# Mutating an antibody Fv against virginiamycin B lyase

The target is virginiamycin B lyase from Clostridiaceae, possibly just one domain of it: MNIKISEYNLPIEKSGPYGITVGPDGAIWFTENAGNRIGRITTSGEFVEYPLPTKNAKPHAITSGKDGDLWFTEWGSNKIGRITPYGEITEYQIPTPVSEPHGLVLEPYGAIWFSEESDKIGQLVY

The starting Fv is: VH: EVQLQQSGPELVKPGASVKISCKASGYSFTDSVMNWVKQSHGKNLEWIGLIVIGYDIIRYNQKFKGKATLTVDKSSRTAYMELLSLTSEDSAVYYCARRDIYSVYSMVWGAGTTVTVSS VL: DIQMTQTTSSLSASLGDRVTISCRASQDIQGTLHWYQQKPDGTVNLLIFYNYNLGSGVPSRFSGSGSGTDYSLTISNLEQEDIATYFCQQLHSETRTFGGGTKLEIK

Modelled complex:
């Protein structure tokens, strides 16, 4: 089996990419944990970066949602974030303080489920 | 360079309609979020709505549903806003404002279109 | 709708001053707030997006701060070109709303 690995430098140093997913627009979306941004790269290598409204949010995992959007966890700020492919961000406070949210997934019928290292599983319905 | 050219001033009678235009140049028209904003008495700003042009998504401020209609013509790279059933309360300066879907820090406002409703 | 309040409608300052303009939201907007500058000729510029990020080409003497319901725009080292009216706008809710504006004059 022959594989080829190509690498793409992020436009801004020390961005610390973490979570990554295929977005509803066919591009690759990722969190920049240290950089406090949501990143997008096309399959041709073109980058776009979206700063988060909350400082030190420490975005972690990201997944596609049901309505052409993406959802991500903000470990540092204790929030769940949402971004559209056209760059619109909203953030939602997790009820448990310092819940340490980590992974998240879309279930087949449209809810977002996420893990809280504080020994909870969250569910977001929208 | 991104430029928005708005149509000229309108003097109209109560009960009429007006359609104002916002022609775009210097960017990919379909990679745009086009906002419309009303400024009353040279001061108060109200968001009317937006259209995400490449996605054909239109959102309205509830207050302007039934008053304003947002459309685009992609071939002429022009956004339009039509105001219906005009009253003196519709007299204002109306702005279009464009944001690139890939750049939240890059936003351009048109120069405004004055609409004056007088009997 | 989320109400945005700029209690100071008019403000005078001298060249070189540090000026702070306040904006309060009727509920927590999670930092989702922009600042705009409207020059006397009607020209509108985006100054700050998402509370603390500079818009394209905006001088670093402009800065934003705040959280929750209370936000501020600060202009350090005030210059003549900063004569304008300053508006905040929240984008947290689907309906975006503006503050009433603060007119800045040089005395």
């Amino acid at each position: 089996m022959n594989i080829k690995i190509s690498e793409y430098n992020l436009p801004i140093e020390k961005s610390g990419p973490y979570g990554i997913t295929v977005g509803p627009d066919g591009a690759i979306w990722f969190t920049e944990n240290a950089g406090n941004r949501i990143g997008r790269i096309t399959t041709s290598g073109e980058f776009v970066e979206y700063p988060l409204p909350t400082k030190n949010a420490k975005p972690h995992a990201i997944t596609s949602g049901k309505d052409g959007d993406l959802w991500f966890t903000e470990w540092g700020s204790n929030k769940i974030g949402r971004i559209t492919p056209y760059g619109e961000i909203t953030e939602y406070q997790i009820p448990t303080p310092v819940s340490e949210p980590h992974g998240l997934v879309l279930e087949p019928y449209g809810a977002i489920w996420f893990s809280e290292e504080s020994d909870k599983i969250g569910q977001l319905v929208y | 360079e991104v430029q928005l050219q708005q149509s000229g001033p309108e003097l109209v009678k109560p009960g009429a309609s007006v359609k104002i235009s916002c022609k775009a140049s210097g960017y990919s028209f379909t990679d745009s979020v086009m906002n419309w904003v009303k400024q009353s008495h040279g001061k108060n700003l109200e968001w009317i709505g937006l259209i995400v042009i490449g996605y054909d998504i239109i959102r309205y401020n509830q207050k302007f549903k039934g008053k304003a209609t947002l459309t685009v013509d992609k071939s002429s790279r022009t956004a339009y806003m039509e105001l219906l059933s005009l009253t003196s309360e519709d007299s204002a300066v109306y702005y279009c404002a464009r944001r690139d879907i890939y750049s939240v820090y890059s936003m351009v406002w048109g120069a405004g279109t004055t609409v004056t409703v007088s009997s | 709708d989320i109400q945005m309040t700029q209690t100071t409608s008019s403000l005078s300052a001298s060249l070189g001053d540090r000026v702070t303009i306040s904006c309060r939201a009727s509920q927590d907007i999670q930092g989702t707030l922009h600042w705009y500058q409207q020059k006397p000729d009607g020209t509108v510029n985006l100054l700050i997006f998402y509370n603390y990020n500079l818009g394209s080409g905006v001088p670093s003497r402009f800065s934003g701060s705040g959280s929750g319901t209370d936000y501020s725009l600060t202009i350090s080292n005030l210059e003549q070109e900063d004569i304008a009216t300053y508006f905040c706008q929240q984008l947290h809710s689907e309906t975006r709303t503006f503050g009433g504006g603060t007119k800045l004059e040089i005395k």

Every structure and outcome here is predicted by computation, with nothing measured in the lab.

## CDR-H3 and the light-chain loops

Round 1 tries H:Y102F/L:R96K, which lowers predicted binding. (H: and L: mark the antibody's heavy and light chains, each numbered sequentially; target residues have no prefix.) In CDR-H3, H:Phe102 rests against Arg40 and Val48 as the tyrosine does, and in CDR-L3, L:Lys96 keeps the salt bridge to Glu88. Some packing appears elsewhere, but H:Arg59 loses its own bridge to Glu88. These contacts don't clearly explain the drop. The start remains the reference, the best design so far.

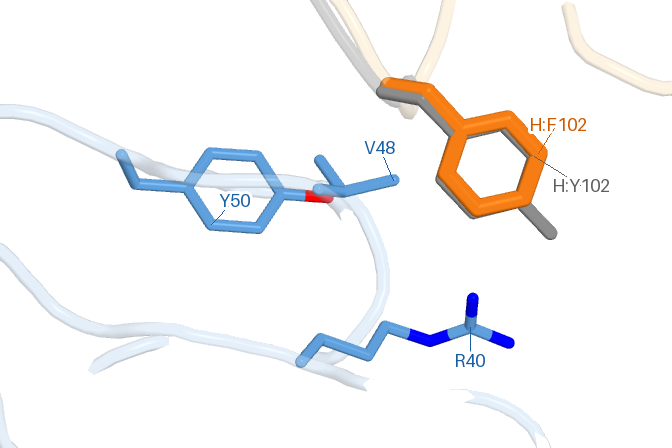
H:Y102F beside Arg40, Val48 and Tyr50, with the old side chain gray, the new one orange and target residues blue. Each close-up shows one of several predicted models, with close polar atoms joined by dashes; only those that persist from model to model count as bonds in the text.

Think of round 2, H:Y102L/L:Y52R, as a large downgrade to predicted binding. The Fv can no longer be placed reliably on the target. In the reference, L:Tyr52 of CDR-L2 lies along Pro53, Thr54 and Lys55 and hydrogen-bonds to the Leu52 backbone. Arginine would bring positive charge near Lys55, while H:Leu102 removes a second aromatic ring. Either could be responsible.

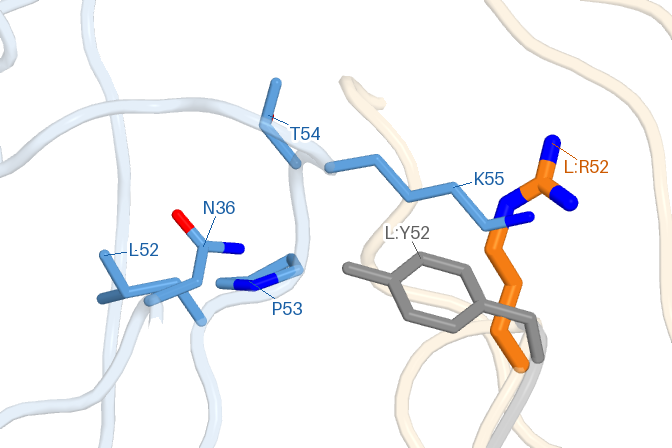
L:Y52R laid onto the reference pose, with Asn36 and Leu52 through Lys55.

Round 3, H:V104L/H:Y105N in CDR-H3, is a predicted improvement on the reference. H:Val104 sits against Tyr50, whereas the longer leucine only grazes Tyr50 and Gly87. Neither residue at H:105 makes a steady contact.

Elsewhere, H:Arg99 gains packing and a salt bridge with Glu88, and H:Val33 meets Tyr86, while H:Arg59 loses its Glu88 bridge and H:Tyr102 leaves Arg40. The benefit may therefore be indirect, coming from how the loop settles. Both mutations enter the reference.

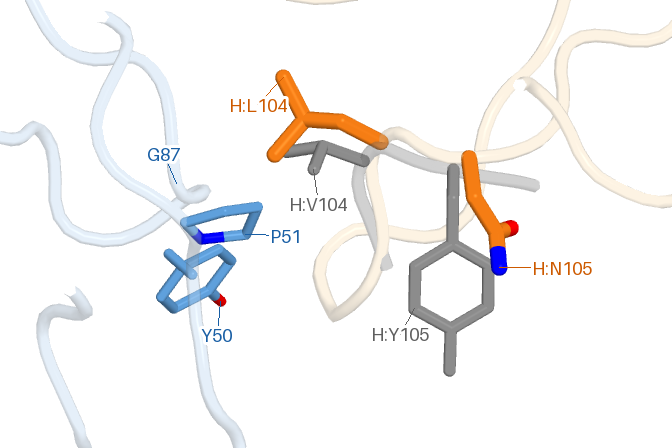
H:V104L/H:Y105N with Tyr50, Pro51 and Gly87.

## The light chain around Pro53

In round 4, L:T32D/L:Y52I sharply lowers modelled binding, leaving no dependable pose. L:Thr32 in CDR-L1 lightly brushes Pro53 and Ile89, nonpolar neighbours that would offer an aspartate little compensation for shedding water. Isoleucine at L:52 replaces the flat ring against Pro53 and Lys55 with a shorter, branched shape that may fit poorly.

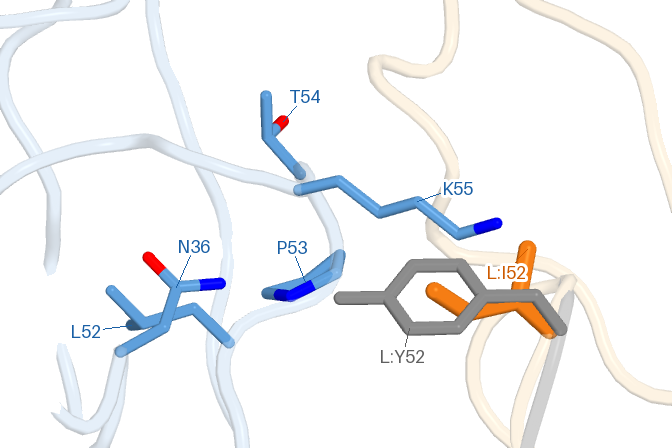
L:Y52I overlaid on the reference pose, near Asn36 and Leu52 through Lys55.

Round 5's L:T32I/L:R96L amounts to a major predicted downgrade, again without a trustworthy complex. Isoleucine adds bulk near Pro53 and Ile89, and leucine cannot replace the salt bridge between L:Arg96 and Glu88. Losing that charge pair is a plausible cause, although the two mutations aren't separated.

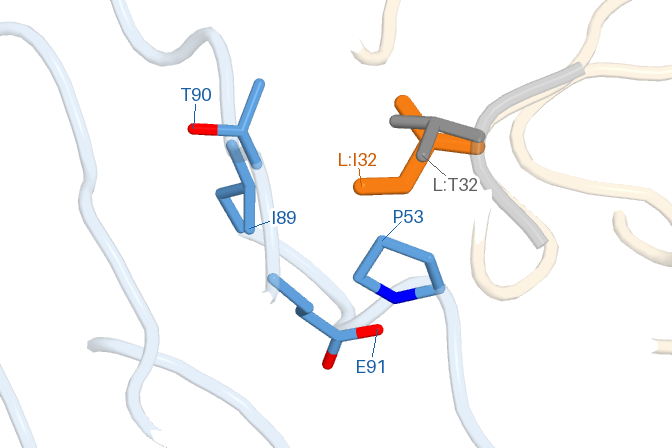
L:T32I placed on the reference pose, with Pro53, Ile89, Thr90 and Glu91.

Round 6 brings H:S103G/L:Y52F, a steep predicted regression from the reference, with the pose unresolved. Phenylalanine keeps the ring but lacks the hydroxyl that presumably bonds to the Leu52 backbone. H:Ser103 hardly contacts Tyr50, yet glycine there could make CDR-H3 too flexible. Both mutations look modest, and it is unclear which matters.

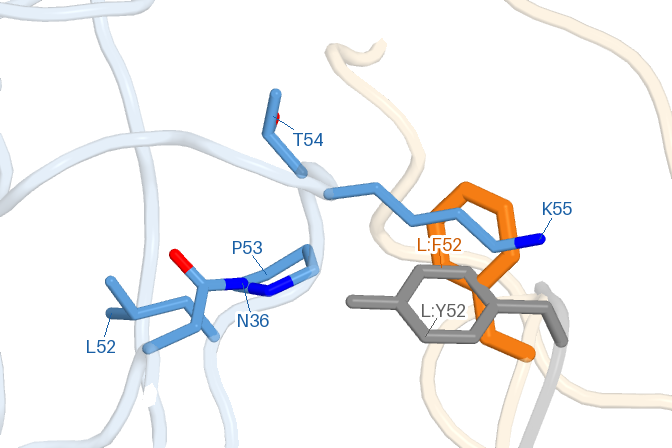
L:Y52F superposed on the reference pose, alongside Asn36 and Leu52 through Lys55.

## The heavy chain around Tyr86 and Glu88

Here in round 7, H:I57L/L:N53K greatly reduces predicted binding, and no convincing pose emerges. H:Ile57 in CDR-H2 is one of several nonpolar side chains surrounding Tyr86, and leucine's different branching may disturb that fit. L:Asn53 in CDR-L2 only skims Pro51, a residue that offers a lysine's charge no partner.

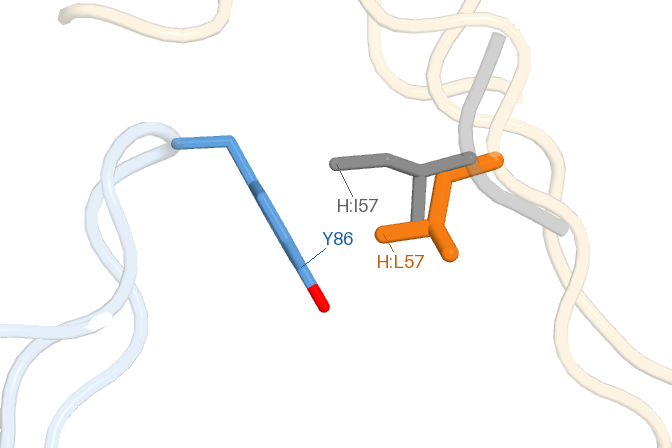
H:I57L next to Tyr86.

Read round 8, H:I57D/H:I101S, as a severe downgrade in expected binding. No reliable complex is available to inspect, but in the reference both isoleucines press against Tyr86. Serine could in principle keep the backbone hydrogen bond from H:101 to Tyr50, so the likelier problem is replacing the ring's hydrophobic surroundings with small, polar or charged groups.

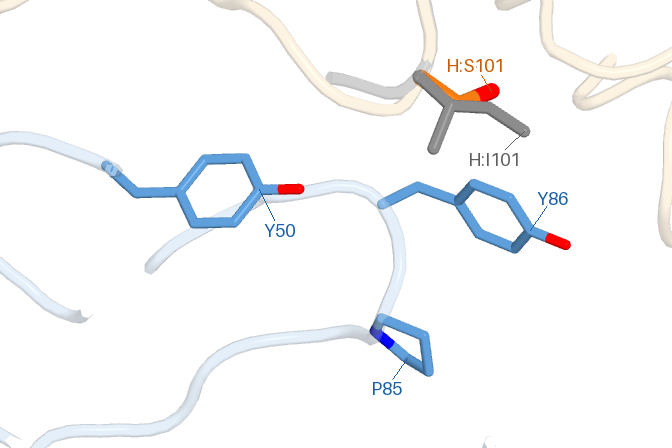
H:I101S with Tyr50, Pro85 and Tyr86.

Round 9, H:R99Y/L:L91F, falls far behind the reference in the prediction and has no settled pose. H:Arg99 both hydrogen-bonds to the Tyr86 backbone and pairs with Glu88, a combination that neutral tyrosine cannot reproduce. L:Leu91 in CDR-L3 only just reaches Thr90, though a phenylalanine there might crowd its neighbours.

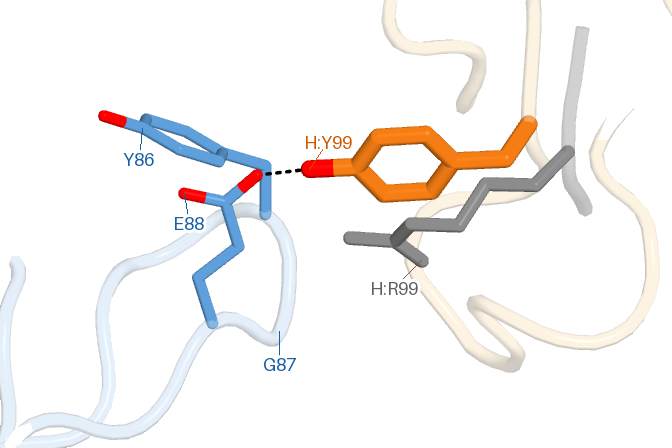
H:R99Y beside Tyr86, Gly87 and Glu88.

In round 10, H:R99G/H:L104D cuts computed binding drastically, and the placement is again uncertain. Glycine removes the arginine side chain altogether, while aspartate puts negative charge near Tyr50 and Gly87. Together with round 9, this suggests that Glu88 favors a positive partner at H:99, although both rounds carry a second mutation.

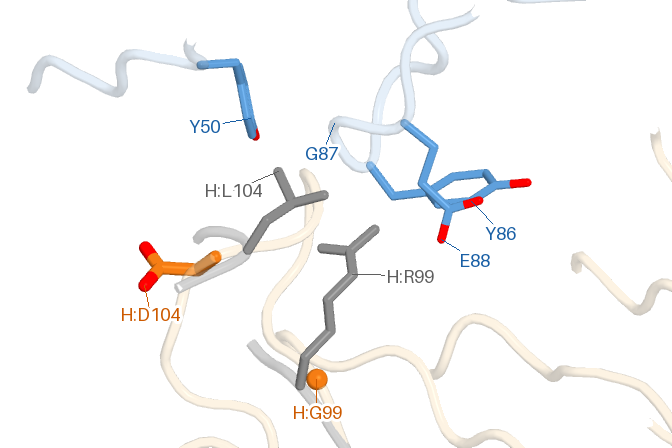
H:R99G/H:L104D laid onto the reference pose, with Tyr50, Tyr86, Gly87 and Glu88.

Think of round 11, H:Y55G/L:G31S, as roughly neutral for predicted binding. Removing the CDR-H2 tyrosine gives up its packing with Pro85 and Tyr86, while L:Ser31 grazes Pro53 just as the glycine does. H:Leu50 now reaches Tyr86, which may compensate.

The light chain also loses three contacts: L:Phe49 with Pro51, L:Tyr50 with Ile89, and the hydrogen bond from L:Tyr52 to Leu52. That bond apparently isn't essential, which argues against blaming round 6 on the hydroxyl alone. The round 3 design remains the reference.

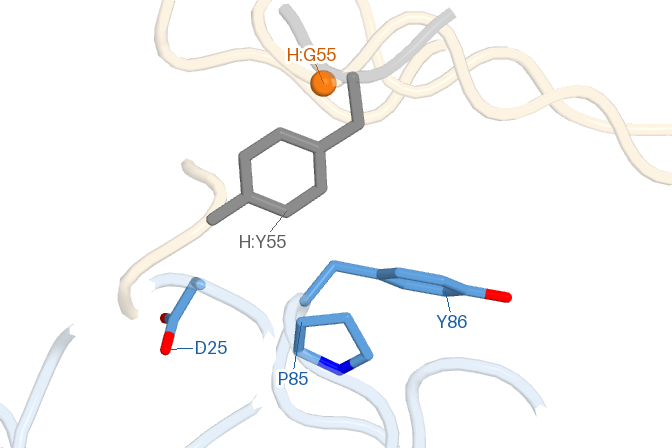
H:Y55G with Asp25, Pro85 and Tyr86.

## The target's Pro51–Pro53 and Thr90–Tyr92 segments

Round 12 pairs L:N53H/L:H92W, for a predicted improvement on the reference. Where the asparagine only skims Pro51, L:His53 packs against it and hydrogen-bonds to the Leu52 backbone. In CDR-L3, L:His92 scarcely reaches Thr90 and Glu91, whereas tryptophan bonds to the Glu91 backbone and leans on Tyr92.

Both new side chains combine a flat ring with a nitrogen that can donate a hydrogen bond, which probably suits accessible backbone next to a nonpolar surface. Their individual shares are unknown, and both carry forward.

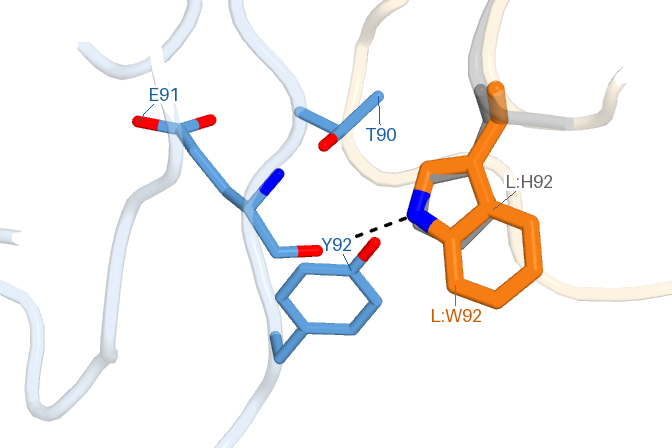
L:H92W beside Thr90, Glu91 and Tyr92.

In round 13, H:G54K/L:N51S raises predicted binding. Position H:54 has no steady target contact as either glycine or lysine, and L:Ser51 adds only a glancing touch on Pro53 that the asparagine lacks. H:Tyr55 gains packing with Asp25, while the hydrogen bonds from H:Arg59 to Tyr86 and from L:Tyr52 to Leu52 disappear. The contacts offer no clear explanation for the gain. Both mutations join the reference.

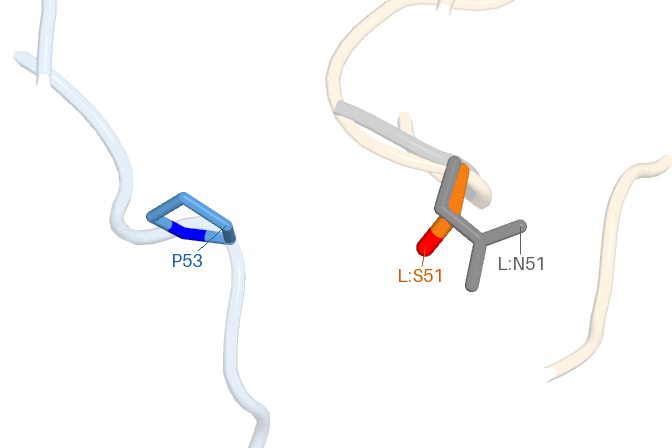
L:N51S near Pro53.

## Around Tyr50 and the Tyr86–Glu88 stretch

Take round 14, H:R59L/H:L104R, as a large downgrade to modelled binding, with no credible pose. In the current reference H:Arg59 makes only faint contact with Tyr86, while H:Leu104 now sits against Tyr50 and Gly87. A long, charged arginine may be hard to accommodate there. That would agree with the aspartate in round 10, though neither charge is tested alone.

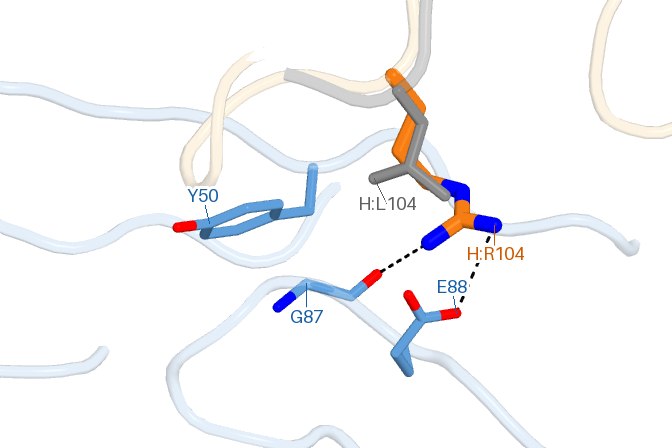
H:L104R with Tyr50, Gly87 and Glu88.

Round 15, H:I101L/L:R96N, is a large predicted regression from the reference. H:Leu101 preserves both the backbone hydrogen bond to Tyr50 and the packing with Tyr86. The short, neutral L:Asn96 loses the Glu88 salt bridge and finds no steady contact in its place. As in round 5, the missing charge is the natural suspect, though a subtler effect of leucine's shape remains possible.

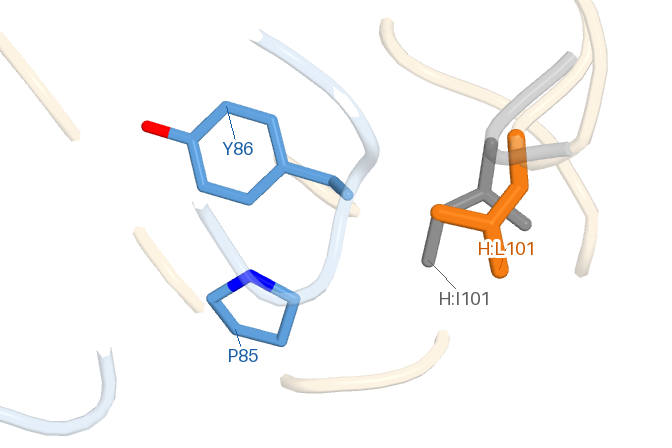
H:I101L beside Pro85 and Tyr86.

## The interface as a whole

The best design comes from round 13 and is predicted to bind far better than the start. It carries H:G54K/H:V104L/H:Y105N and L:N51S/L:N53H/L:H92W.

Its sequence is: VH: EVQLQQSGPELVKPGASVKISCKASGYSFTDSVMNWVKQSHGKNLEWIGLIVIKYDIIRYNQKFKGKATLTVDKSSRTAYMELLSLTSEDSAVYYCARRDIYSLNSMVWGAGTTVTVSS VL: DIQMTQTTSSLSASLGDRVTISCRASQDIQGTLHWYQQKPDGTVNLLIFYSYHLGSGVPSRFSGSGSGTDYSLTISNLEQEDIATYFCQQLWSETRTFGGGTKLEIK

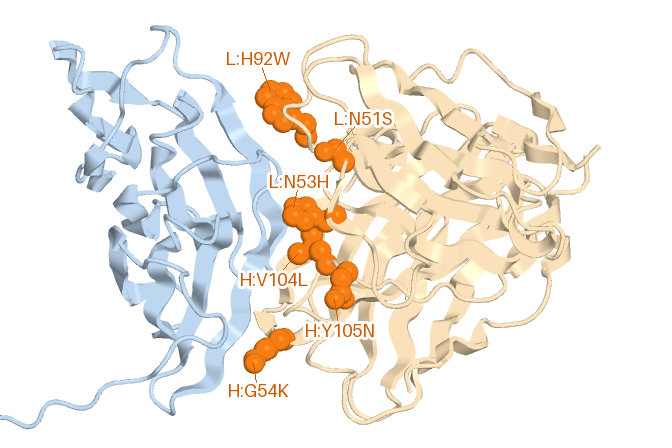
The whole final complex, with the target pale blue, the binder pale orange and side chains that differ from the start as orange spheres.

The predictions favor a hydrophobic cradle for Tyr86, built from H:Val33, H:Val52, H:Ile57 and H:Ile101, and positive partners for Glu88 at H:Arg99 and L:Arg96. They also favor a nonpolar H:104 against Tyr50, tyrosines at L:50 and L:52 by Pro53 and Lys55, and rings that both pack and hydrogen-bond to backbone, such as L:His53 and L:Trp92. H:Tyr55 appears more dispensable.

They disfavor variants that neutralize either arginine, surround Tyr86 with polar groups, put charge at H:104 or replace L:Tyr52. Even conservative swaps at the contact positions deserve caution. Since every mutation comes in a pair, each single-position preference remains an inference.